A tyrosine on a strand of the target, an SMI1/KNR4 family (SUKH-1) protein from Actinomycetes, lies where the first and third helices of a 63-residue minibinder both meet its surface. The complexes described here are computed models, and every binding outcome is a prediction drawn from them, not a measurement.

Target sequence: MSTVHPAGALTVEEARSLQENLREPLRPGLTDAELDDVQQQFGFRFADDHRVFLRAGVPVGDRWPDWRCGNPDQLRKRLDWPVDGVLYDVEHSALWVPDWGPRPRVLSNALAAARRHLASVPQLVPVCGHRYLPATPGESGYPVLSVYQTDIVPYGWNLRGYLRHEFGGEPLGEPPSDGVREVPFWSRFVD

Starting binder: MERFSPRERDYLQWLEDLYERYGLPEKFREFLEELEEAGASSFQEIRKKLREFRREHGLRLNI

A model of the two together, with the target as the first chain:
Amino acid sequence: MSTVHPAGALTVEEARSLQENLREPLRPGLTDAELDDVQQQFGFRFADDHRVFLRAGVPVGDRWPDWRCGNPDQLRKRLDWPVDGVLYDVEHSALWVPDWGPRPRVLSNALAAARRHLASVPQLVPVCGHRYLPATPGESGYPVLSVYQTDIVPYGWNLRGYLRHEFGGEPLGEPPSDGVREVPFWSRFVD
Amino acid sequence: MERFSPRERDYLQWLEDLYERYGLPEKFREFLEELEEAGASSFQEIRKKLREFRREHGLRLNI
């Protein structure tokens, strides 16, 4: 598997330094076996920078997913939150993605069609609270997106920037001059 | 006042955090005042008012 090494790549040493700012207790980082178990259990694979962050330590707190010991049903609900948000707006806000073709006239058919299309979009994986990274193994440097229904907003231009901004007292800063990486499907909701 | 449902309060809390992260907490307070004046009382009304507020104030929060 080839690895893309964008400017957002993260080292374990850097991840540990970033974790010093979280003001949360830290448990030992996930091992390769534990990461494999999570990925098999939930059917996704972590982006490389996200995996490095979790290998450095596991933050403890209500906003932080506990991939080692957390309730699987609650973790599944967090994993489902972004797709459930799109479906909510299909039902209650007349949302329809043009690429899906004509919207069926009957609501239950529209929701079924939307669900079929959404089955193939990239999985978003919770980082902290409503902040998400896409599940892109072999890649780093995707933006961290805060997600509420289809109100989707960057909280960092990459994981490092997000952590420095939310926890390190640094401003969000300008988007990178070479552009913010597009998250397939999901970036359509970002202004 | 307790006119907002739990879902609406959750969304407004999410939005308050967003405005704080973007350095605009005063604008969030102005938005709440406009919601109160309009009598907005549903999730969809809040989102519609937010779109109008952003347009009126020239705000772009997710560029």
């Amino acid at each position: 598997m080839s690895t893309v090494h964008p400017a957002g790549a993260l080292t374990v040493e850097e991840a540990r330094s970033l974790q010093e700012n979280l003001r949360e207790p830290l448990r030992p980082g996930l091992t390769d076996a534990e990461l494999d178990d999570v990925q098999q259990q939930f059917g996704f694979r972590f982006a490389d920078d996200h995996r490095v962050f979790l290998r450095a330590g596991v933050p403890v707190g209500d906003r932080w997913p506990d991939w080692r010991c957390g309730n699987p049903d609650q973790l599944r609900k967090r994993l489902d939150w972004p797709v459930d948000g799109v479906l909510y707006d299909v039902e209650h806000s007349a949302l329809w993605v043009p690429d899906w073709g004509p919207r069926p006239r009957v609501l239950s058919n529209a929701l079924a069609a939307a669900r079929r299309h959404l089955a193939s979009v990239p999985q978003l994986v919770p980082v902290c609270g409503h902040r998400y990274l896409p599940a892109t193994p072999g890649e780093s440097g995707y933006p961290v997106l805060s997600v509420y229904q289809t109100d989707i907003v960057p909280y960092g231009w990459n994981l490092r920037g997000y952590l420095r901004h939310e926890f390190g007292g640094e401003p969000l800063g300008e988007p990178p001059s070479d552009g913010v990486r597009e998250v397939p499907f999901w970036s359509r909701f970002v202004d | 006042m307790e006119r907002f449902s739990p879902r609406e309060r959750d969304y407004l809390q999410w939005l308050e955090d967003l405005y704080e992260r973007y350095g605009l907490p005063e604008k969030f307070r102005e938005f709440l005042e406009e919601l109160e004046e309009a009598g907005a009382s549903s999730f969809q009304e809040i989102r519609k008012k937010l779109r109008e507020f952003r347009r009126e104030h020239g705000l772009r929060l997710n560029i």

That tyrosine is the target's Tyr148. The binder's first helix runs past it toward target Val153 and Tyr155, while the third faces target Asp89 and Asp151. Each step makes substitutions in the working design, the best binder so far.

## Step 1: Asp10Trp, Trp14Ile, Leu18Met

In the first helix, Asp10 hydrogen-bonds to target Tyr148, Trp14 lies against target His130, Ser146 through Tyr148 and Asp151, and Leu18 covers target Val153 and Tyr155. With these replaced, predicted binding moves sharply downward. The binder shifts, Ile14 finds no steady partner, and Trp10 and Met18 only graze the target. Losing the broad indole at 14 is a plausible cause, though not an isolated one.

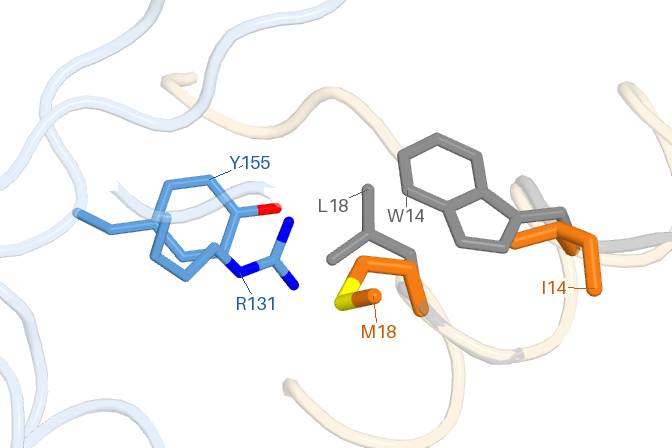
Trp14Ile and Leu18Met, with old side chains in gray, new ones in orange and target Arg131 and Tyr155 in blue. Dashes in these pictures mark polar contacts in a single prediction; a bond that most other predictions lack is treated as absent in the text.

## Step 2: Tyr22Val, Arg47His, Asn62Tyr

Tyr22 touches target Val153 and Leu172, Arg47 forms salt bridges with target Asp89 and Asp151, and both Tyr22 and Asn62 hydrogen-bond to the target's backbone. The substitutions are predicted to make the binder bind far worse. Tyr62 reaches target Pro175 in a shifted pose, but Val22 and His47 hardly engage, probably because they are too short to replace the lost bonds.

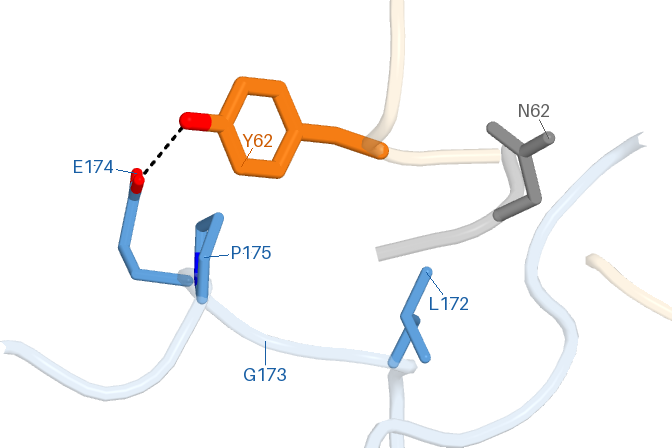
Asn62Tyr with target Leu172 through Pro175.

## Step 3: Tyr11His, Leu18Met, Arg47Lys

Tyr11 rests on target Tyr148 and hydrogen-bonds to Asp151, a partner it shares with binder Arg47, while Leu18 sits on the target's strand. For modelled binding, the combination is harmful. His11 keeps the hydrogen bond and Met18 the packing, but the backbone bond to target Tyr155 goes. Lys47 holds target Asp89 and trades Asp151 for Ser93, suggesting that an amine cannot span the aspartates as guanidinium does.

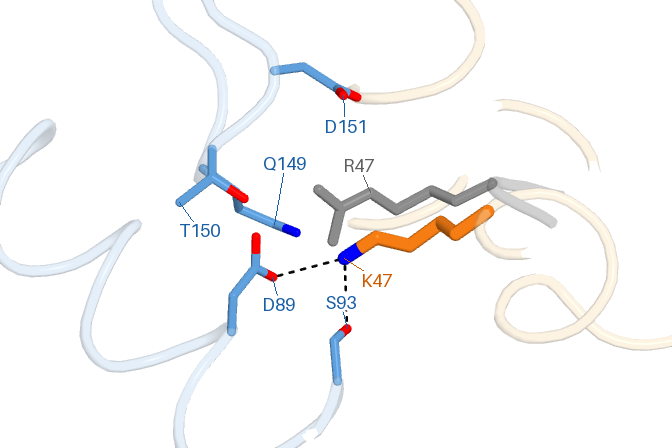
Arg47Lys with target Asp89, Ser93 and Asp151.

## Step 4: Asp17Ala, Arg47Leu

Asp17 hydrogen-bonds to target Tyr155, and Arg47 pairs with the target's aspartates. Were the binder to take on these substitutions, the expected result would be a large loss of binding. The variant cannot be placed reliably, perhaps because leucine offers the carboxylates neither charge nor hydrogen bonds.

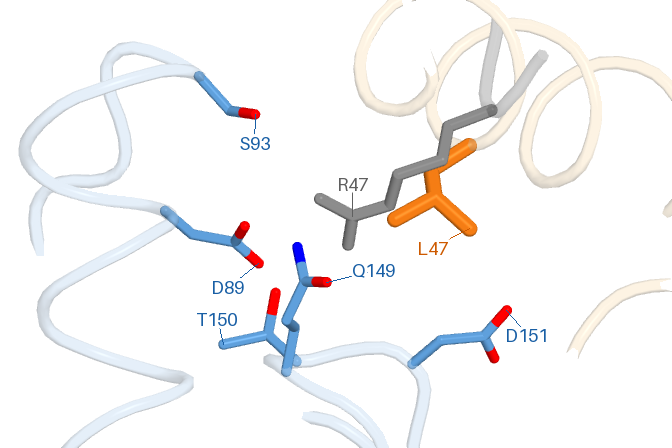
Arg47Leu with target Asp89 and Asp151.

## Step 5: Arg7Ala, Arg21Ile, Arg47Gln

Arg7 leans on target Tyr88, Arg21 contacts target Tyr155 and His165, and Arg47 makes its salt bridges. This variant is predicted to lose much of its affinity. Ala7 is out of steady contact, Ile21 and Gln47 only brush the surface, and the shifted pose loosens binder Trp14. Removing so much positive charge near acidic target residues probably contributes.

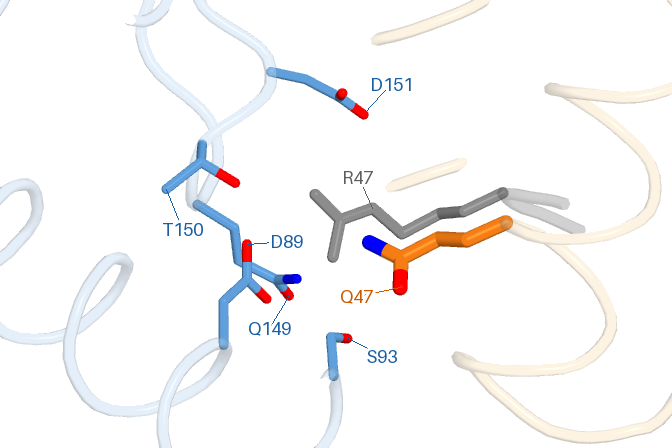
Arg47Gln with target Asp89, Gln149 and Asp151.

## Step 6: Leu18Val, Ile63Leu

Leu18 covers target Val153 and Tyr155, while Ile63, at the binder's tail, has no steady partner. The model suggests that the pair leaves affinity higher than before, and this becomes the working design. Val18 keeps the leucine's contacts, Leu63 stays free, and binder Trp14 now also reaches Val153. The smaller valine may let the helix settle, but the contacts do not clearly explain the gain.

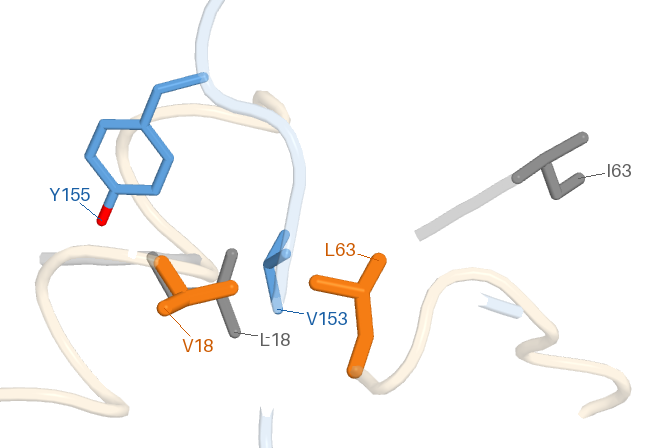
Leu18Val and Ile63Leu with target Val153 and Tyr155.

## Step 7: Trp14Ser, Gln44Asn

Trp14 spreads across the target's strands and hydrogen-bonds to its Ser146, whereas Gln44 merely skims target His92. Predicted binding falls steeply, and no dependable pose emerges. Since Gln44 contributes so little contact, the missing indole is the likelier cause.

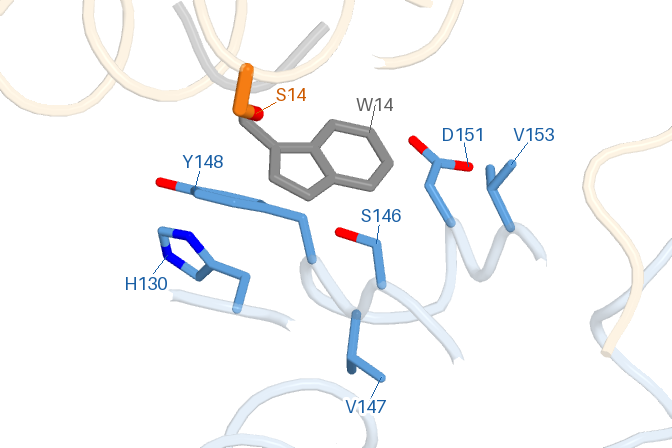
Trp14Ser with target His130, Ser146, Tyr148 and Val153.

## Step 8: Tyr11Gln, Asp17Phe, Val18Trp

Tyr11 engages target Tyr148 and Asp151, while Asp17 and Val18 both hydrogen-bond to target Tyr155. These substitutions make the modelled binder bind much worse. Its placement is uncertain, so new contacts cannot be read, but large rings at 17 and 18 may crowd the target's strand.

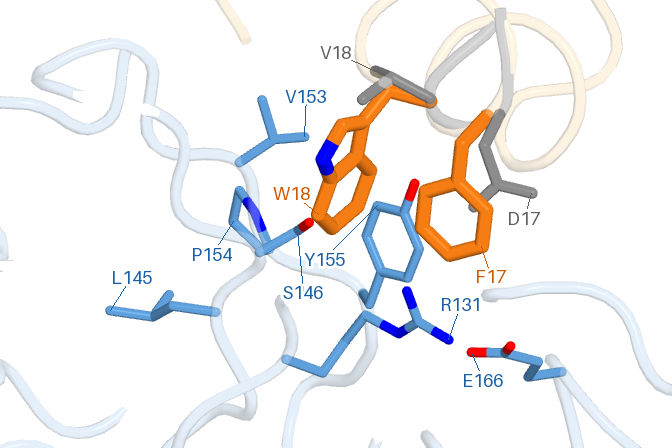
Val18Trp and Asp17Phe with target Arg131, Val153 and Tyr155.

## Step 9: Trp14Thr, Arg21Ser, Leu61His

Trp14 covers the target's strands, Arg21 lies on target Tyr155, and Leu61 grazes target Val153 and Asp191. For predicted binding, the set is very harmful. Ser21 hydrogen-bonds to target His165 and His61 to the Asp191 backbone, but Thr14 retains only target His130 and Tyr148. The new polar contacts apparently cannot repay the lost packing.

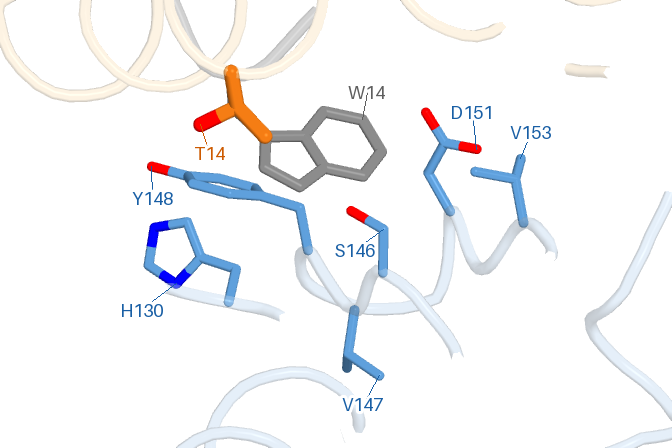
Trp14Thr with target His130, Ser146 and Tyr148.

## Step 10: Tyr11Asn, Gln44Thr

Tyr11 touches target Tyr148 and hydrogen-bonds to Asp151, and Gln44 sits at the edge of target His92. Adopting this pair would be expected to weaken binding. Asn11 still meets Tyr148 but loses Asp151, and Thr44 makes no lasting contact. Asparagine probably lacks the tyrosine's reach.

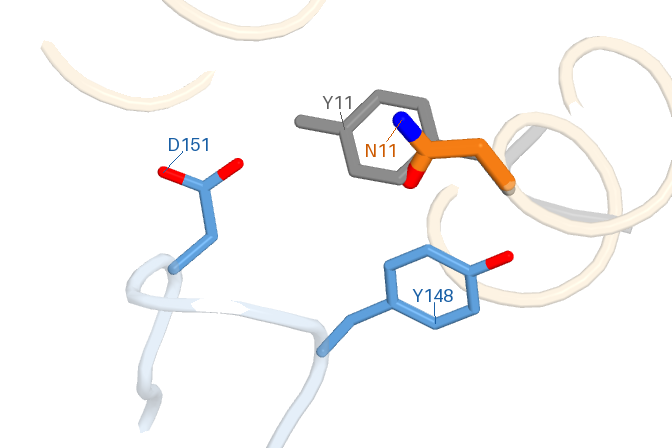
Tyr11Asn with target Tyr148 and Asp151.

## Step 11: Val18Ala, Phe43Arg, Arg54Ser

In the working design, Val18 covers target Val153 and Tyr155, Phe43 rests on target Gln149, and Arg54 has no steady partner. The variant is computed to lose a great deal of affinity, and the model cannot settle on a placement. Reduced hydrophobic packing at 18 and 43 is a reasonable guess at why.

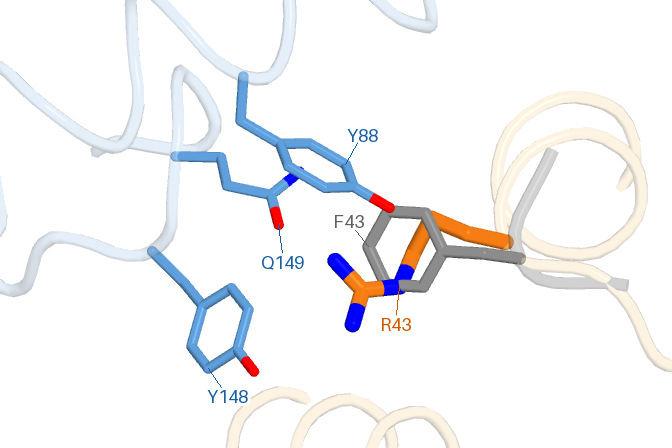
Phe43Arg with target Tyr88, Tyr148 and Gln149.

## Step 12: Trp14Ile, Asp17Trp, Phe43Tyr

Trp14 lies across the target's strands, Asp17 bonds to target Tyr155, and Phe43 touches target Gln149. The model puts affinity lower than before. Tyr43 adds a hydrogen bond to Gln149, but the binder shifts, Ile14 disengages and Trp17 only skims target Arg63. An indole at 17 seems unable to stand in for the one at 14.

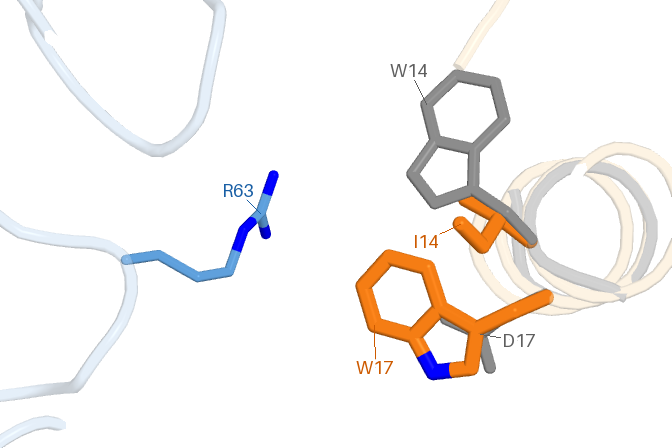
Trp14Ile and Asp17Trp with target Arg63.

## Step 13: Leu59Phe, Leu61Phe

In the binder's tail, Leu59 makes no steady contact and Leu61 lightly touches target Val153 and Asp191. Predicted binding stays about level, so the working design is unchanged. Phe59 remains free and Phe61 settles against Val153, an addition that seems too small to matter here.

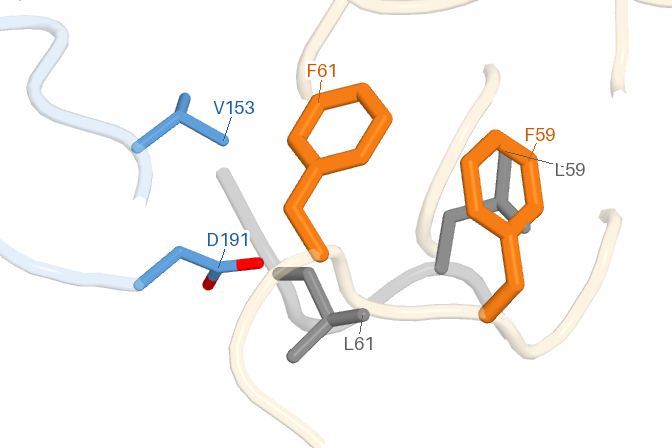
Leu61Phe and Leu59Phe with target Val153 and Asp191.

## Step 14: Arg21Phe, Arg54Lys, Leu61Phe

Arg21 rests on target Tyr155 with a backbone hydrogen bond to His165, while Arg54 and Leu61 make little or no contact. Together the substitutions are predicted to make the binder bind better, and all are carried forward. Phe21 keeps the arginine's contacts and adds packing against target Tyr162, His165, Glu166 and Leu172. Lys54 forms a salt bridge with target Asp191, and Phe61 engages Val153 and Asp191. The fit of Phe21 among aromatic neighbours is an attractive explanation, especially as Phe61 brings no gain in step 13, but the contributions are not separated.

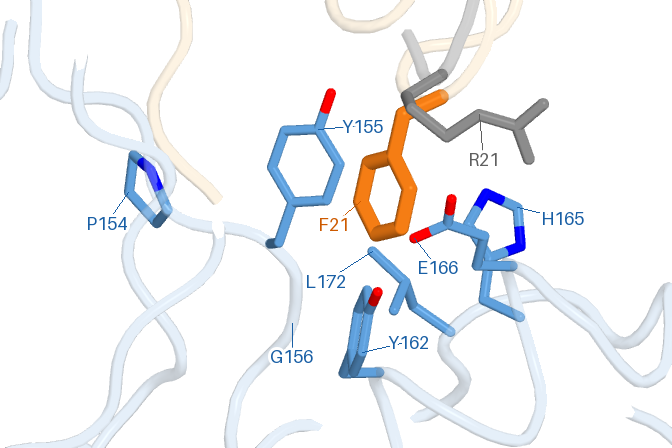
Arg21Phe with target Tyr155, Tyr162, His165, Glu166 and Leu172.

## Step 15: Arg47Asn, Phe61Val

Arg47 bridges target Asp89 and Asp151 and leans on Gln149, while Phe61 meets target Val153 and Asp191. For computed binding, this pair is harmful. Asn47 loses hold of the target, and Val61 touches Asp191 but not Val153. The missing salt bridges probably matter, as in the earlier variants at 47.

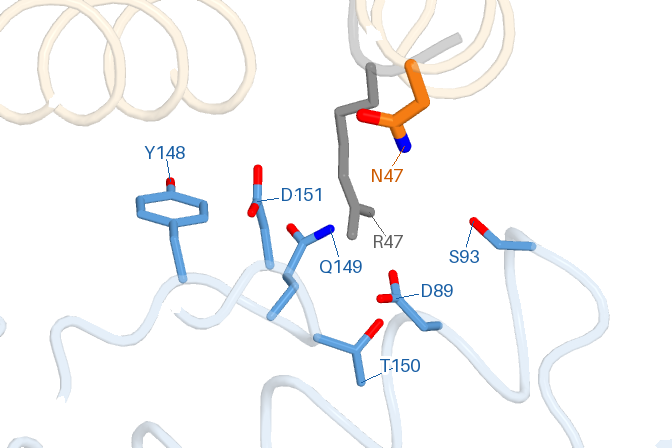
Arg47Asn with target Asp89, Gln149 and Asp151.

## What this target wants

The best design overall comes from step 14. It carries Leu18Val, Arg21Phe, Arg54Lys, Leu61Phe and Ile63Leu, has a confidently modelled interface, and is predicted to bind better than the start.

Final binder: MERFSPRERDYLQWLEDVYEFYGLPEKFREFLEELEEAGASSFQEIRKKLREFKREHGLRFNL

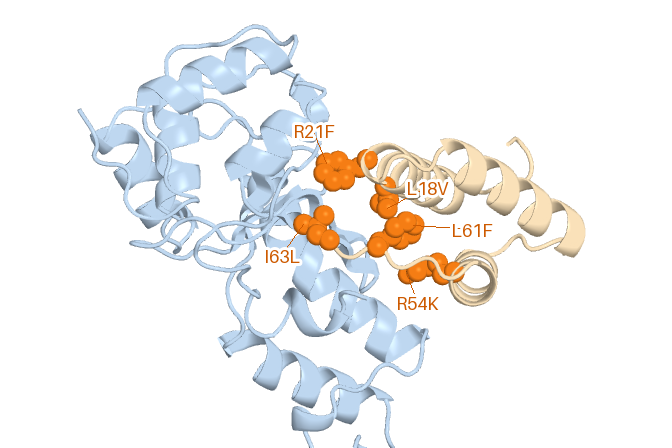
The final complex, with the target pale blue, the binder pale orange and side chains that differ from the start as orange spheres.

The predictions favor a binder anchored by tryptophan at 14, spread over the target's strands and bonded to its Ser146, and by arginine at 47, spanning target Asp89 and Asp151. Every variant that replaces either fares worse, even with lysine at 47, although other substitutions always come along.

Around these anchors, they favor tyrosine at 11 to reach target Asp151, a compact hydrophobic residue such as valine at 18 against target Val153 and Tyr155, and phenylalanine at 21 beside target Tyr162 and His165. The best binder also keeps Asp10 and Phe43 on target Tyr148, and Tyr22 on target Val153. Its Lys54 and tail gather around target Asp191, though their individual worth is less certain.

The changes to avoid, on these predictions, are smaller side chains at 11 and 14, neutral ones at 47, and bulky rings at 10, 17 or 18, all of which appear only in losing combinations. Added aromatic surface seems useful where the target has a patch to receive it and the anchors stay in place.